Designing a minibinder for a GCN5-like N-acetyltransferase

The target is a GCN5-like N-acetyltransferase from Halodesulfurarchaeum.

Target sequence: MDIRDATTSDIESIRAVAEAAWRADYPDTLSADTIESGVAHWYGDPVVEMELSNPGTELLVALRDGEIVGFVHGHRAGETGTILRLHVDPAHREAGVETALFDAIEEAFTADGADTLRATVLEANDHVTELYRSRGFEQVDTERTTIDSNQYAEAVYERPA

Starting binder: GYTEEEMKQYARDSLEYAKQLEEVYGGEEPKERIRNAIKKLEELINAPIKSSKSFFRELAKIYKSMYR

Co-folded model of the target and the binder:
């Protein structure tokens, strides 16, 4: 399994991974039409192209057998590195892809001077919550996020880098 | 470390990026998130800085709010 920086040629694969992950993670929250529209909006070509050129952005892809199976997107704001989104194709989740992506983005942030790591997760997502806690993250806040006009609690996790 | 001027410039650069990001999003929900972040960035730029750690933590929070 290889981890590398994303390029513009990866955008379609990144969007496909995001759509598959949204369908697996939000089946009771979002309709199929809402997922398709949201992925088109949040992961549109111009958005991802801007992120790839933004200083402080890390966008890393995980490959298995030459295919992109996951990505992590984060941003370092000075001393704080934040994992903005992490998605793994549901068919590949039992292969340590999330851990490898986490390790890679943490290394990228700390090499550039971050001393604090942040990540967020919907409170109902026990699997990702356990992932953050197993990595030494502790909850420091709860925020509200809106999905399709409904509000949800999102836990904020931090750890020293 | 970071000087006050460096921190304020970091926030101004983030504000300019957020304005560009708003223009390229295709849906109203993402755009509304960006508009809220822009307002918070303007408030951050105009507020006194207490410490670099608190400043960058707030900036990171605002930046995260622009994404799903």
């Amino acid at each position: 399994m290889d981890i590398r920086d994303a390029t513009t040629s990866d955008i379609e694969s990144i969007r496909a991974v995001a759509e598959a992950a949204w369908r697996a993670d939000y089946p009771d929250t979002l309709s199929a039409d809402t997922i398709e529209s949201g992925v088109a909006h949040w992961y549109g070509d111009p958005v991802v192209e801007m992120e790839l050129s933004n200083p402080g952005t890390e966008l890393l892809v995980a490959l298995r057998d030459g295919e992109i199976v996951g990505f992590v997107h984060g941003h370092r704001a000075g001393e704080t590195g934040t994992i903005l989104r992490l998605h793994v194709d549901p068919a590949h989740r039992e292969a340590g892809v999330e851990t490898a992506l986490f390790d890679a983005i943490e290394e990228a942030f700390t090499a550039d001077g971050a001393d604090t790591l942040r990540a967020t997760v919907l409170e109902a997502n026990d699997h990702v919550t356990e992932l953050y806690r197993s990595r030494g993250f502790e909850q420091v806040d709860t925020e509200r996020t809106t999905i399709d006009s409904n509000q949800y609690a999102e836990a904020v996790y931090e750890r020293p880098a | 470390g970071y000087t006050e001027e460096e921190m304020k410039q970091y926030a101004r650069d983030s504000l300019e990026y957020a304005k560009q990001l708003e223009e390229v999003y295709g849906g109203e929900e993402p755009k509304e998130r960006i508009r809220n972040a822009i307002k918070k960035l303007e408030e951050l730029i105009n507020a006194p800085i207490k410490s670099s750690k608190s400043f960058f933590r707030e900036l990171a929070k605002i930046y995260k709010s622009m994404y799903r």

Every structure and outcome here comes from computation, and none from measurement.

1. Q: How does predicted binding shift, if at all, with Y17R/R33K/Y63L? A: It hardly shifts, so the starting binder remains the reference, the best design so far. R17 keeps target N54 but loses M50 and E51, and L63 gives up target N54, H75 and L84. K33 leaves target W42 and adds a hydrogen bond to the T146 backbone, so gains may offset losses.

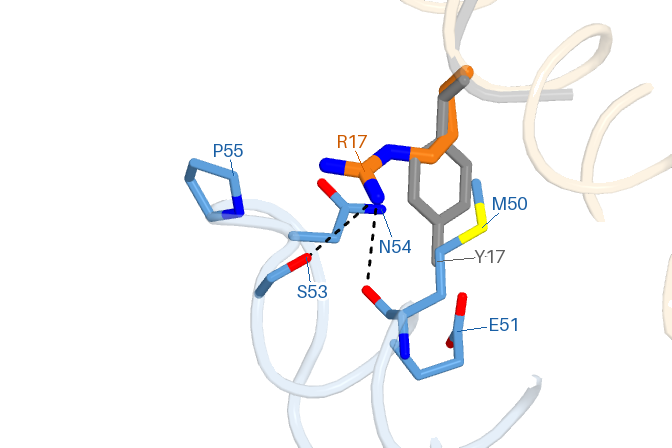
Y17R near target M50, E51 and N54, with the old side chain gray, the new one orange and target residues blue. These views use one predicted model apiece and draw its polar contacts as dashes; some don't hold up in repeat predictions, and the text doesn't count them.

2. Q: Quick check on K61R: predicted gain, loss or wash? A: Gain, and this becomes the reference. On the binder's third helix, lysine only grazed target R118 and E143, whereas arginine rests against E143. Its longer reach and broad, positively charged tip plausibly suit that acidic strand residue.

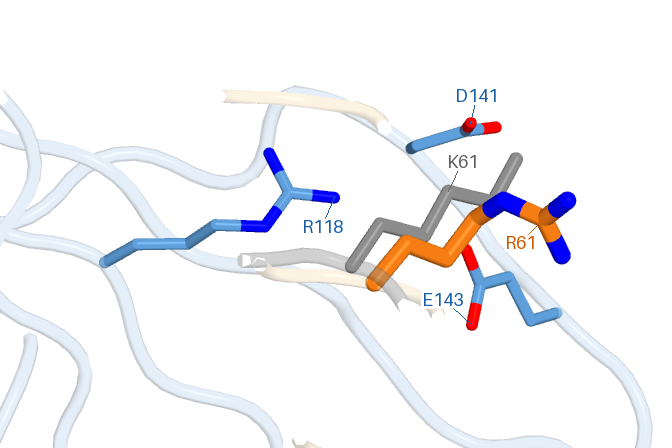
K61R with target R118, D141 and E143.

3. Q: Rate L21V: is it predicted to help, hurt or be neutral? A: It hurts. Leucine on the binder's first helix lies against target M50, which the shorter valine scarcely reaches. This hydrophobic contact seems to need the extra length.

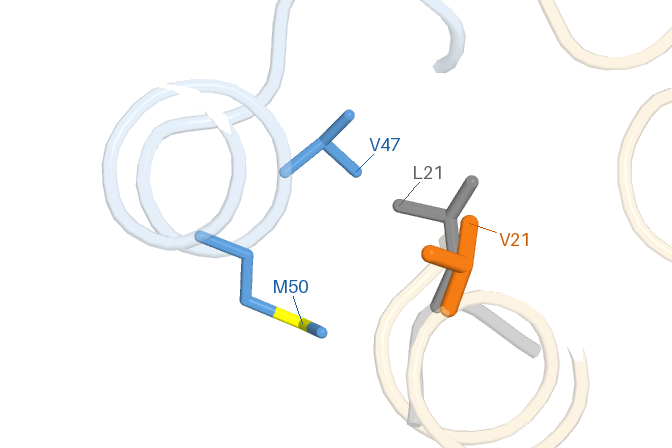
L21V with target V47 and M50.

4. Q: Does L21T make this a weaker predicted binder? A: Yes, much weaker. Threonine also falls short of target M50, and binder V24 loses target V47. Being valine's size but polar, threonine probably suits this greasy patch even less.

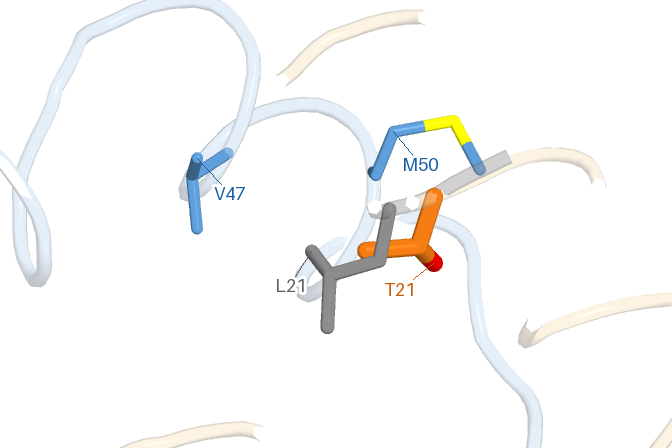
L21T with target V47 and M50.

5. Q: Which way, if any, does modelled binding move with Y25F/F56L/Y67Q? A: Sharply downward, with no reliable bound structure. In the reference, Y25 meets target H41, W42 and V47, F56 covers target A77 and G78, and Y67 lies against target E51, H73, L84 and R85. Losing the rings at 56 and 67 may matter, but no replacement is isolated.

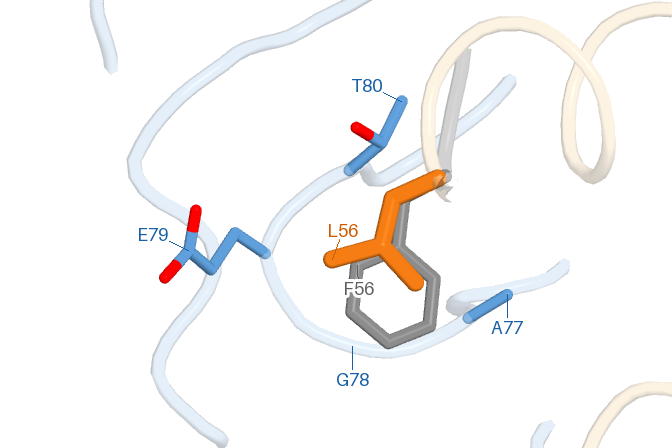
F56L laid onto the earlier design's pose, with target A77, G78, E79 and T80.

6. Q: Is Y63T/Y67D a predicted gain, loss or wash? A: A large loss, and the binder cannot be placed with confidence. Both tyrosines covered target L84, and Y63 also met target H75 and N54. Small polar side chains would probably leave that surface bare, and aspartate would bring negative charge near target E51.

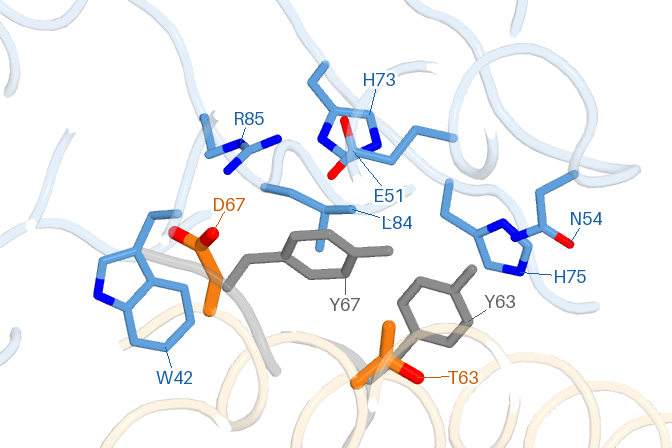
Y63T/Y67D laid onto the earlier design's pose, with target E51, N54, H73, H75, L84 and R85.

7. Q: Should we expect Y17F/L21F to help, hurt or be neutral? A: Neutral. F17 keeps tyrosine's contacts with target M50 and N54, while F21 extends beyond M50 to V47 and E51. Binder Y25, P30 and R33 lose target W42, perhaps cancelling the added coverage.

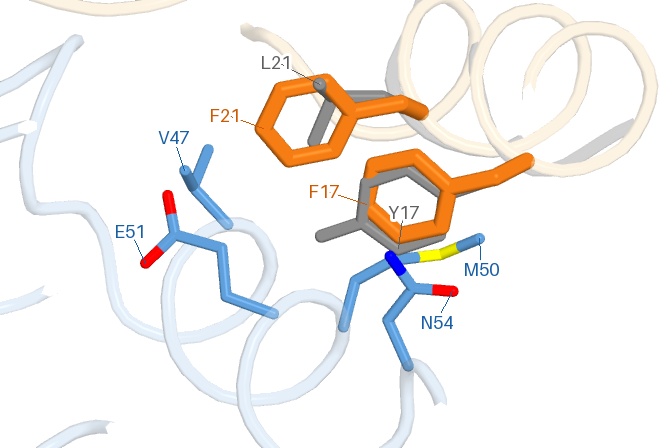
Y17F/L21F with target V47, M50, E51 and N54.

8. Q: Is the binder predicted to be weaker with R68K? A: Yes, far weaker, with no dependable binding position. The binder's terminal arginine nestles against target W22, W42 and I147 and hydrogen-bonds to the T146 backbone. Lysine keeps the charge, so arginine's flat guanidinium group, suited to stacking and hydrogen bonding, is probably what matters.

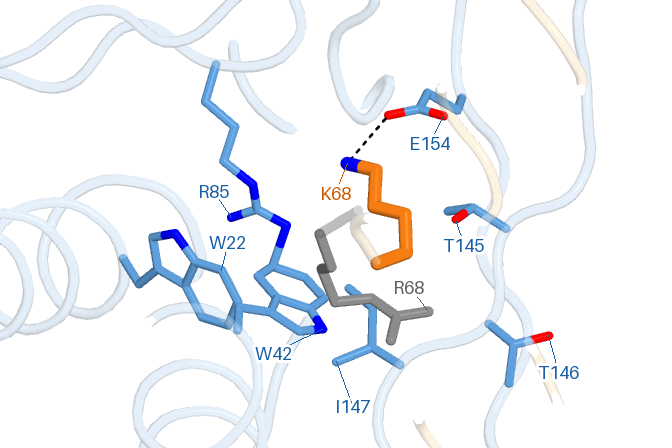
R68K with target W22, W42, R85, T145, T146, I147 and E154.

9. Q: How does computed binding respond to G27I/Y63M? A: It shifts downward. I27, in a binder loop, gains contact with target H41, while M63 keeps target H75 but loses L84 and the hydrogen bond to N54. Binder R61 also leaves target E143. Losing either the ring or glycine's flexibility could be responsible.

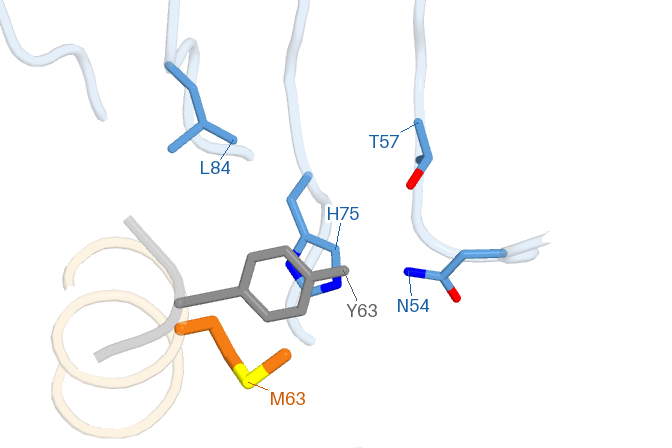
Y63M with target N54, T57, H75 and L84.

10. Q: Gain, loss or wash in the prediction for R57M/K64I/M66L? A: Loss. M57 still touches target E158 but cannot form arginine's salt bridge. I64 contacts target T82 and T120, giving up lysine's hydrogen bond to T120 and salt bridge with E154. L66, like methionine, only brushes target W42. The lost charge pairs are a plausible cause.

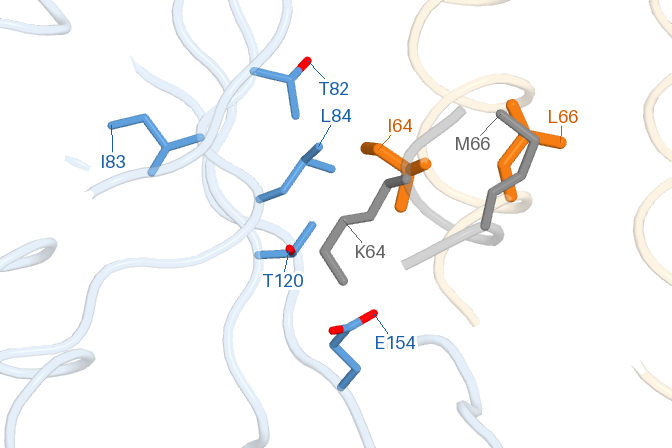
K64I/M66L with target T82, I83, L84, T120 and E154.

11. Q: Rate R57E/R61S/M66A for predicted binding: helps, hurts or neutral? A: It hurts greatly, leaving no trustworthy model of the complex. The arginines faced target E158 and E143, while M66 hardly met the target. Removing both positive charges and adding a negative one probably suits these acidic strands poorly.

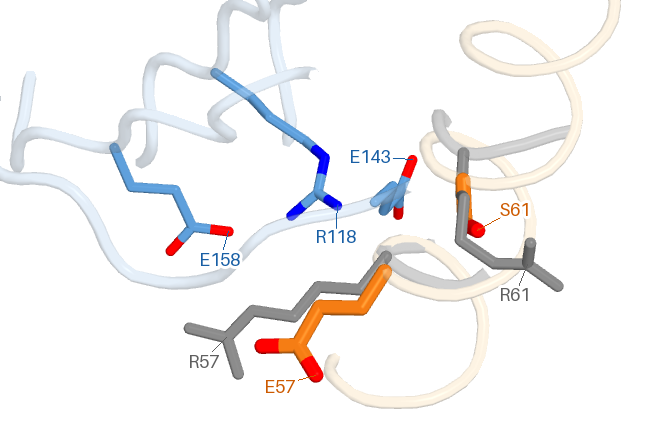
R57E/R61S laid onto the earlier design's pose, with target R118, E143 and E158.

12. Q: Would F56D/Y67K weaken predicted binding? A: Yes, severely, and the binder's placement becomes uncertain. Charged side chains replace the rings that covered target A77 and G78 (from 56) and L84 (from 67). Aspartate might be repelled by target E79, and lysine by R85, but their effects cannot be separated.

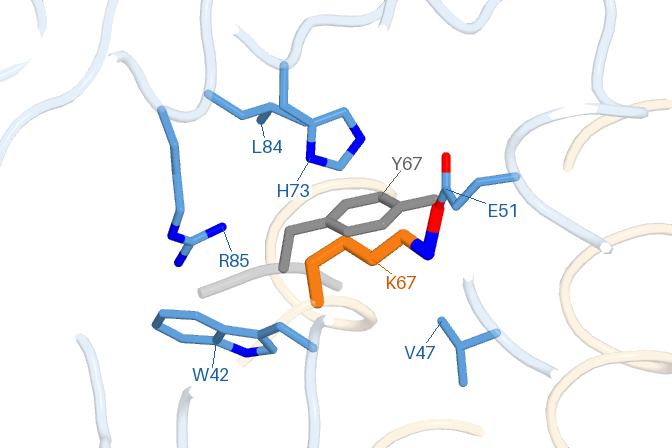
Y67K with target W42, V47, E51, H73, L84 and R85.

13. Q: What shift, if any, is predicted for Y2L/Q20I/Y63L? A: A steep fall, with no convincing docked structure. Y2 lay against target G78 and E79, Q20 against M50, and Y63 against H75 and L84. Since Y63L was tolerated in variant 1, the other replacements or the combination may be responsible.

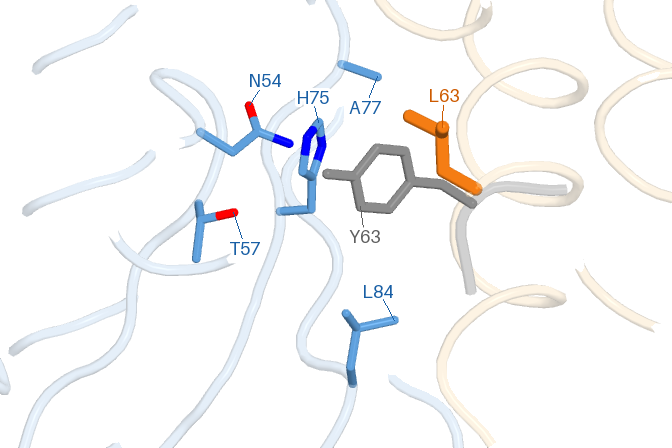
Y63L with target N54, T57, H75, A77 and L84.

14. Q: Quick check on L59I: modelled gain, loss or wash? A: Wash, so the reference stands. Both side chains touch target A77 from the binder's third helix, suggesting that either hydrophobic shape serves.

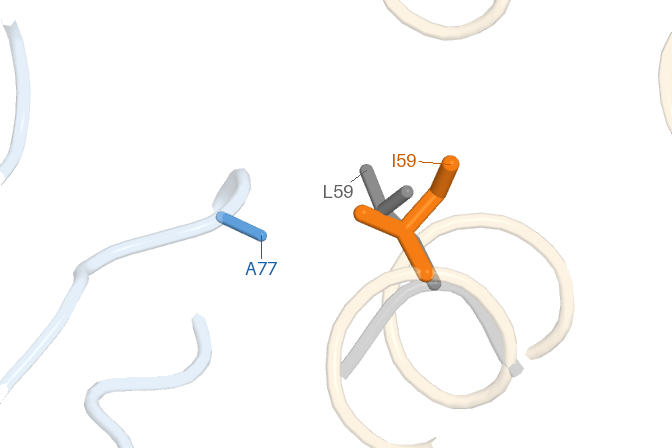
L59I with target A77.

15. Q: Is R57Y/Y63F/Y67H expected to help, hurt or be neutral? A: It helps, giving a new reference. Y57 trades the salt bridge with target E158 for packing against R118 and E158 and a hydrogen bond to D141. F63 keeps target H75 and L84 without bonding to N54, and H67 keeps target E51 and L84. Broader contact at 57, with rings preserved at 63 and 67, may explain the gain, though no replacement is tested alone.

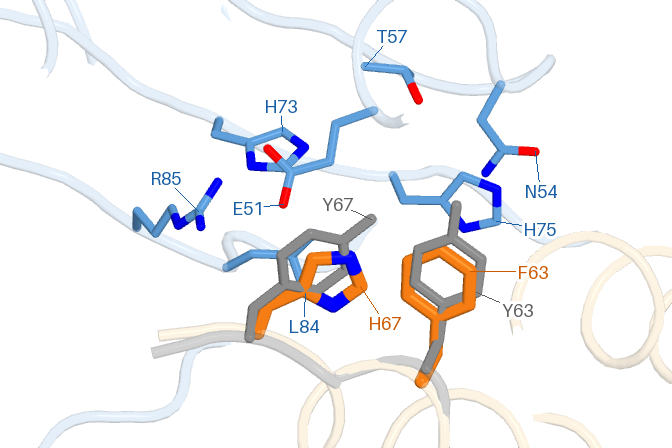
Y63F/Y67H with target E51, N54, T57, H73, H75, L84 and R85.

16. Q: Does I34V/S52Q make the predicted binding weaker? A: Not weaker; stronger, in fact, and this becomes the reference. Neither residue at 34 steadily touches the target, and Q52 hydrogen-bonds to target E79 as serine did, so these contacts do not explain the gain. Binder P30 and R33 regain target W42, and R33 its bond to T145, hinting that the second helix settles differently.

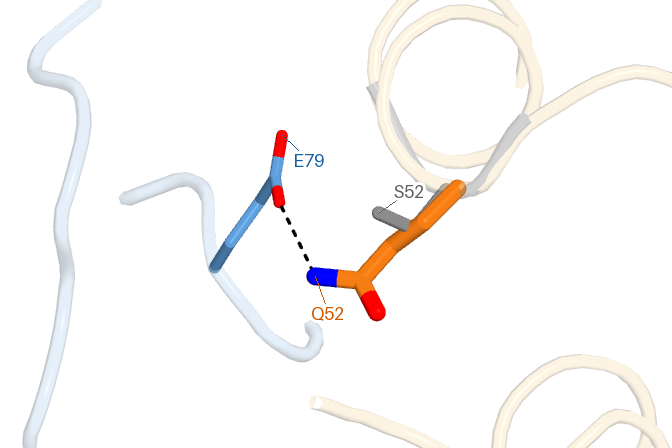
S52Q with target E79.

17. Q: Where does predicted binding go with V24E/K53Q/H67D? A: Far downward, with no credible bound arrangement. V24 sat against target P46, V47 and M50, a hydrophobic patch likely to disfavor glutamate. D67 replaces a ring with negative charge near target E51, while K53 only skimmed target E79. The new acids are the likelier causes.

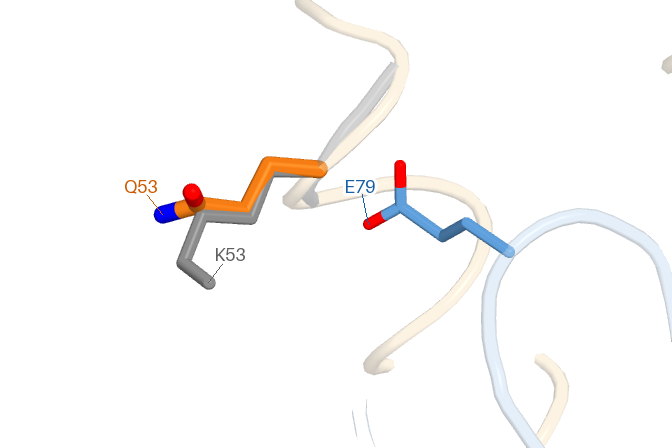
K53Q laid onto the earlier design's pose, with target E79.

The best design is variant 16, which carries I34V/S52Q/R57Y/K61R/Y63F/Y67H and is predicted to bind far better than the start, with a confidently modelled interface.

Final binder: GYTEEEMKQYARDSLEYAKQLEEVYGGEEPKERVRNAIKKLEELINAPIKSQKSFFYELARIFKSMHR

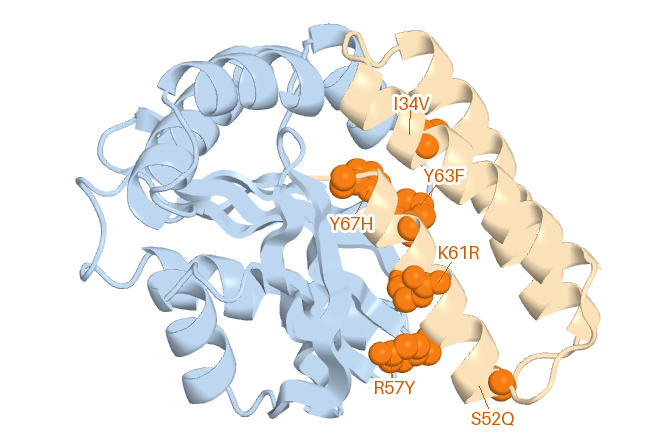
The final complex, with the target pale blue, the binder pale orange and side chains that differ from the start as orange spheres.

The predictions favor arginine at binder position 68, against target W22 and W42, and a hydrophobic side chain at least as large as leucine at 21, against target M50. Arginine is also preferred to lysine at 61, beside target E143.

Evidence from combined replacements is less certain. It favors rings at binder 63 and 67 over target L84, phenylalanine at 56 over target A77 and G78, and valine at 24 on the target's P46, V47 and M50 patch. It also favors lysine at 64 near target T120, and tyrosine at 57 reaching target R118, D141 and E158. Valine at 34 and glutamine at 52 are supported only as a pair.

The predictions disfavor valine or threonine at binder 21 and lysine at 68. Every variant that put an acid at 24, 56, 57 or 67, or removed the ring at 67, also fared far worse, though always alongside other replacements.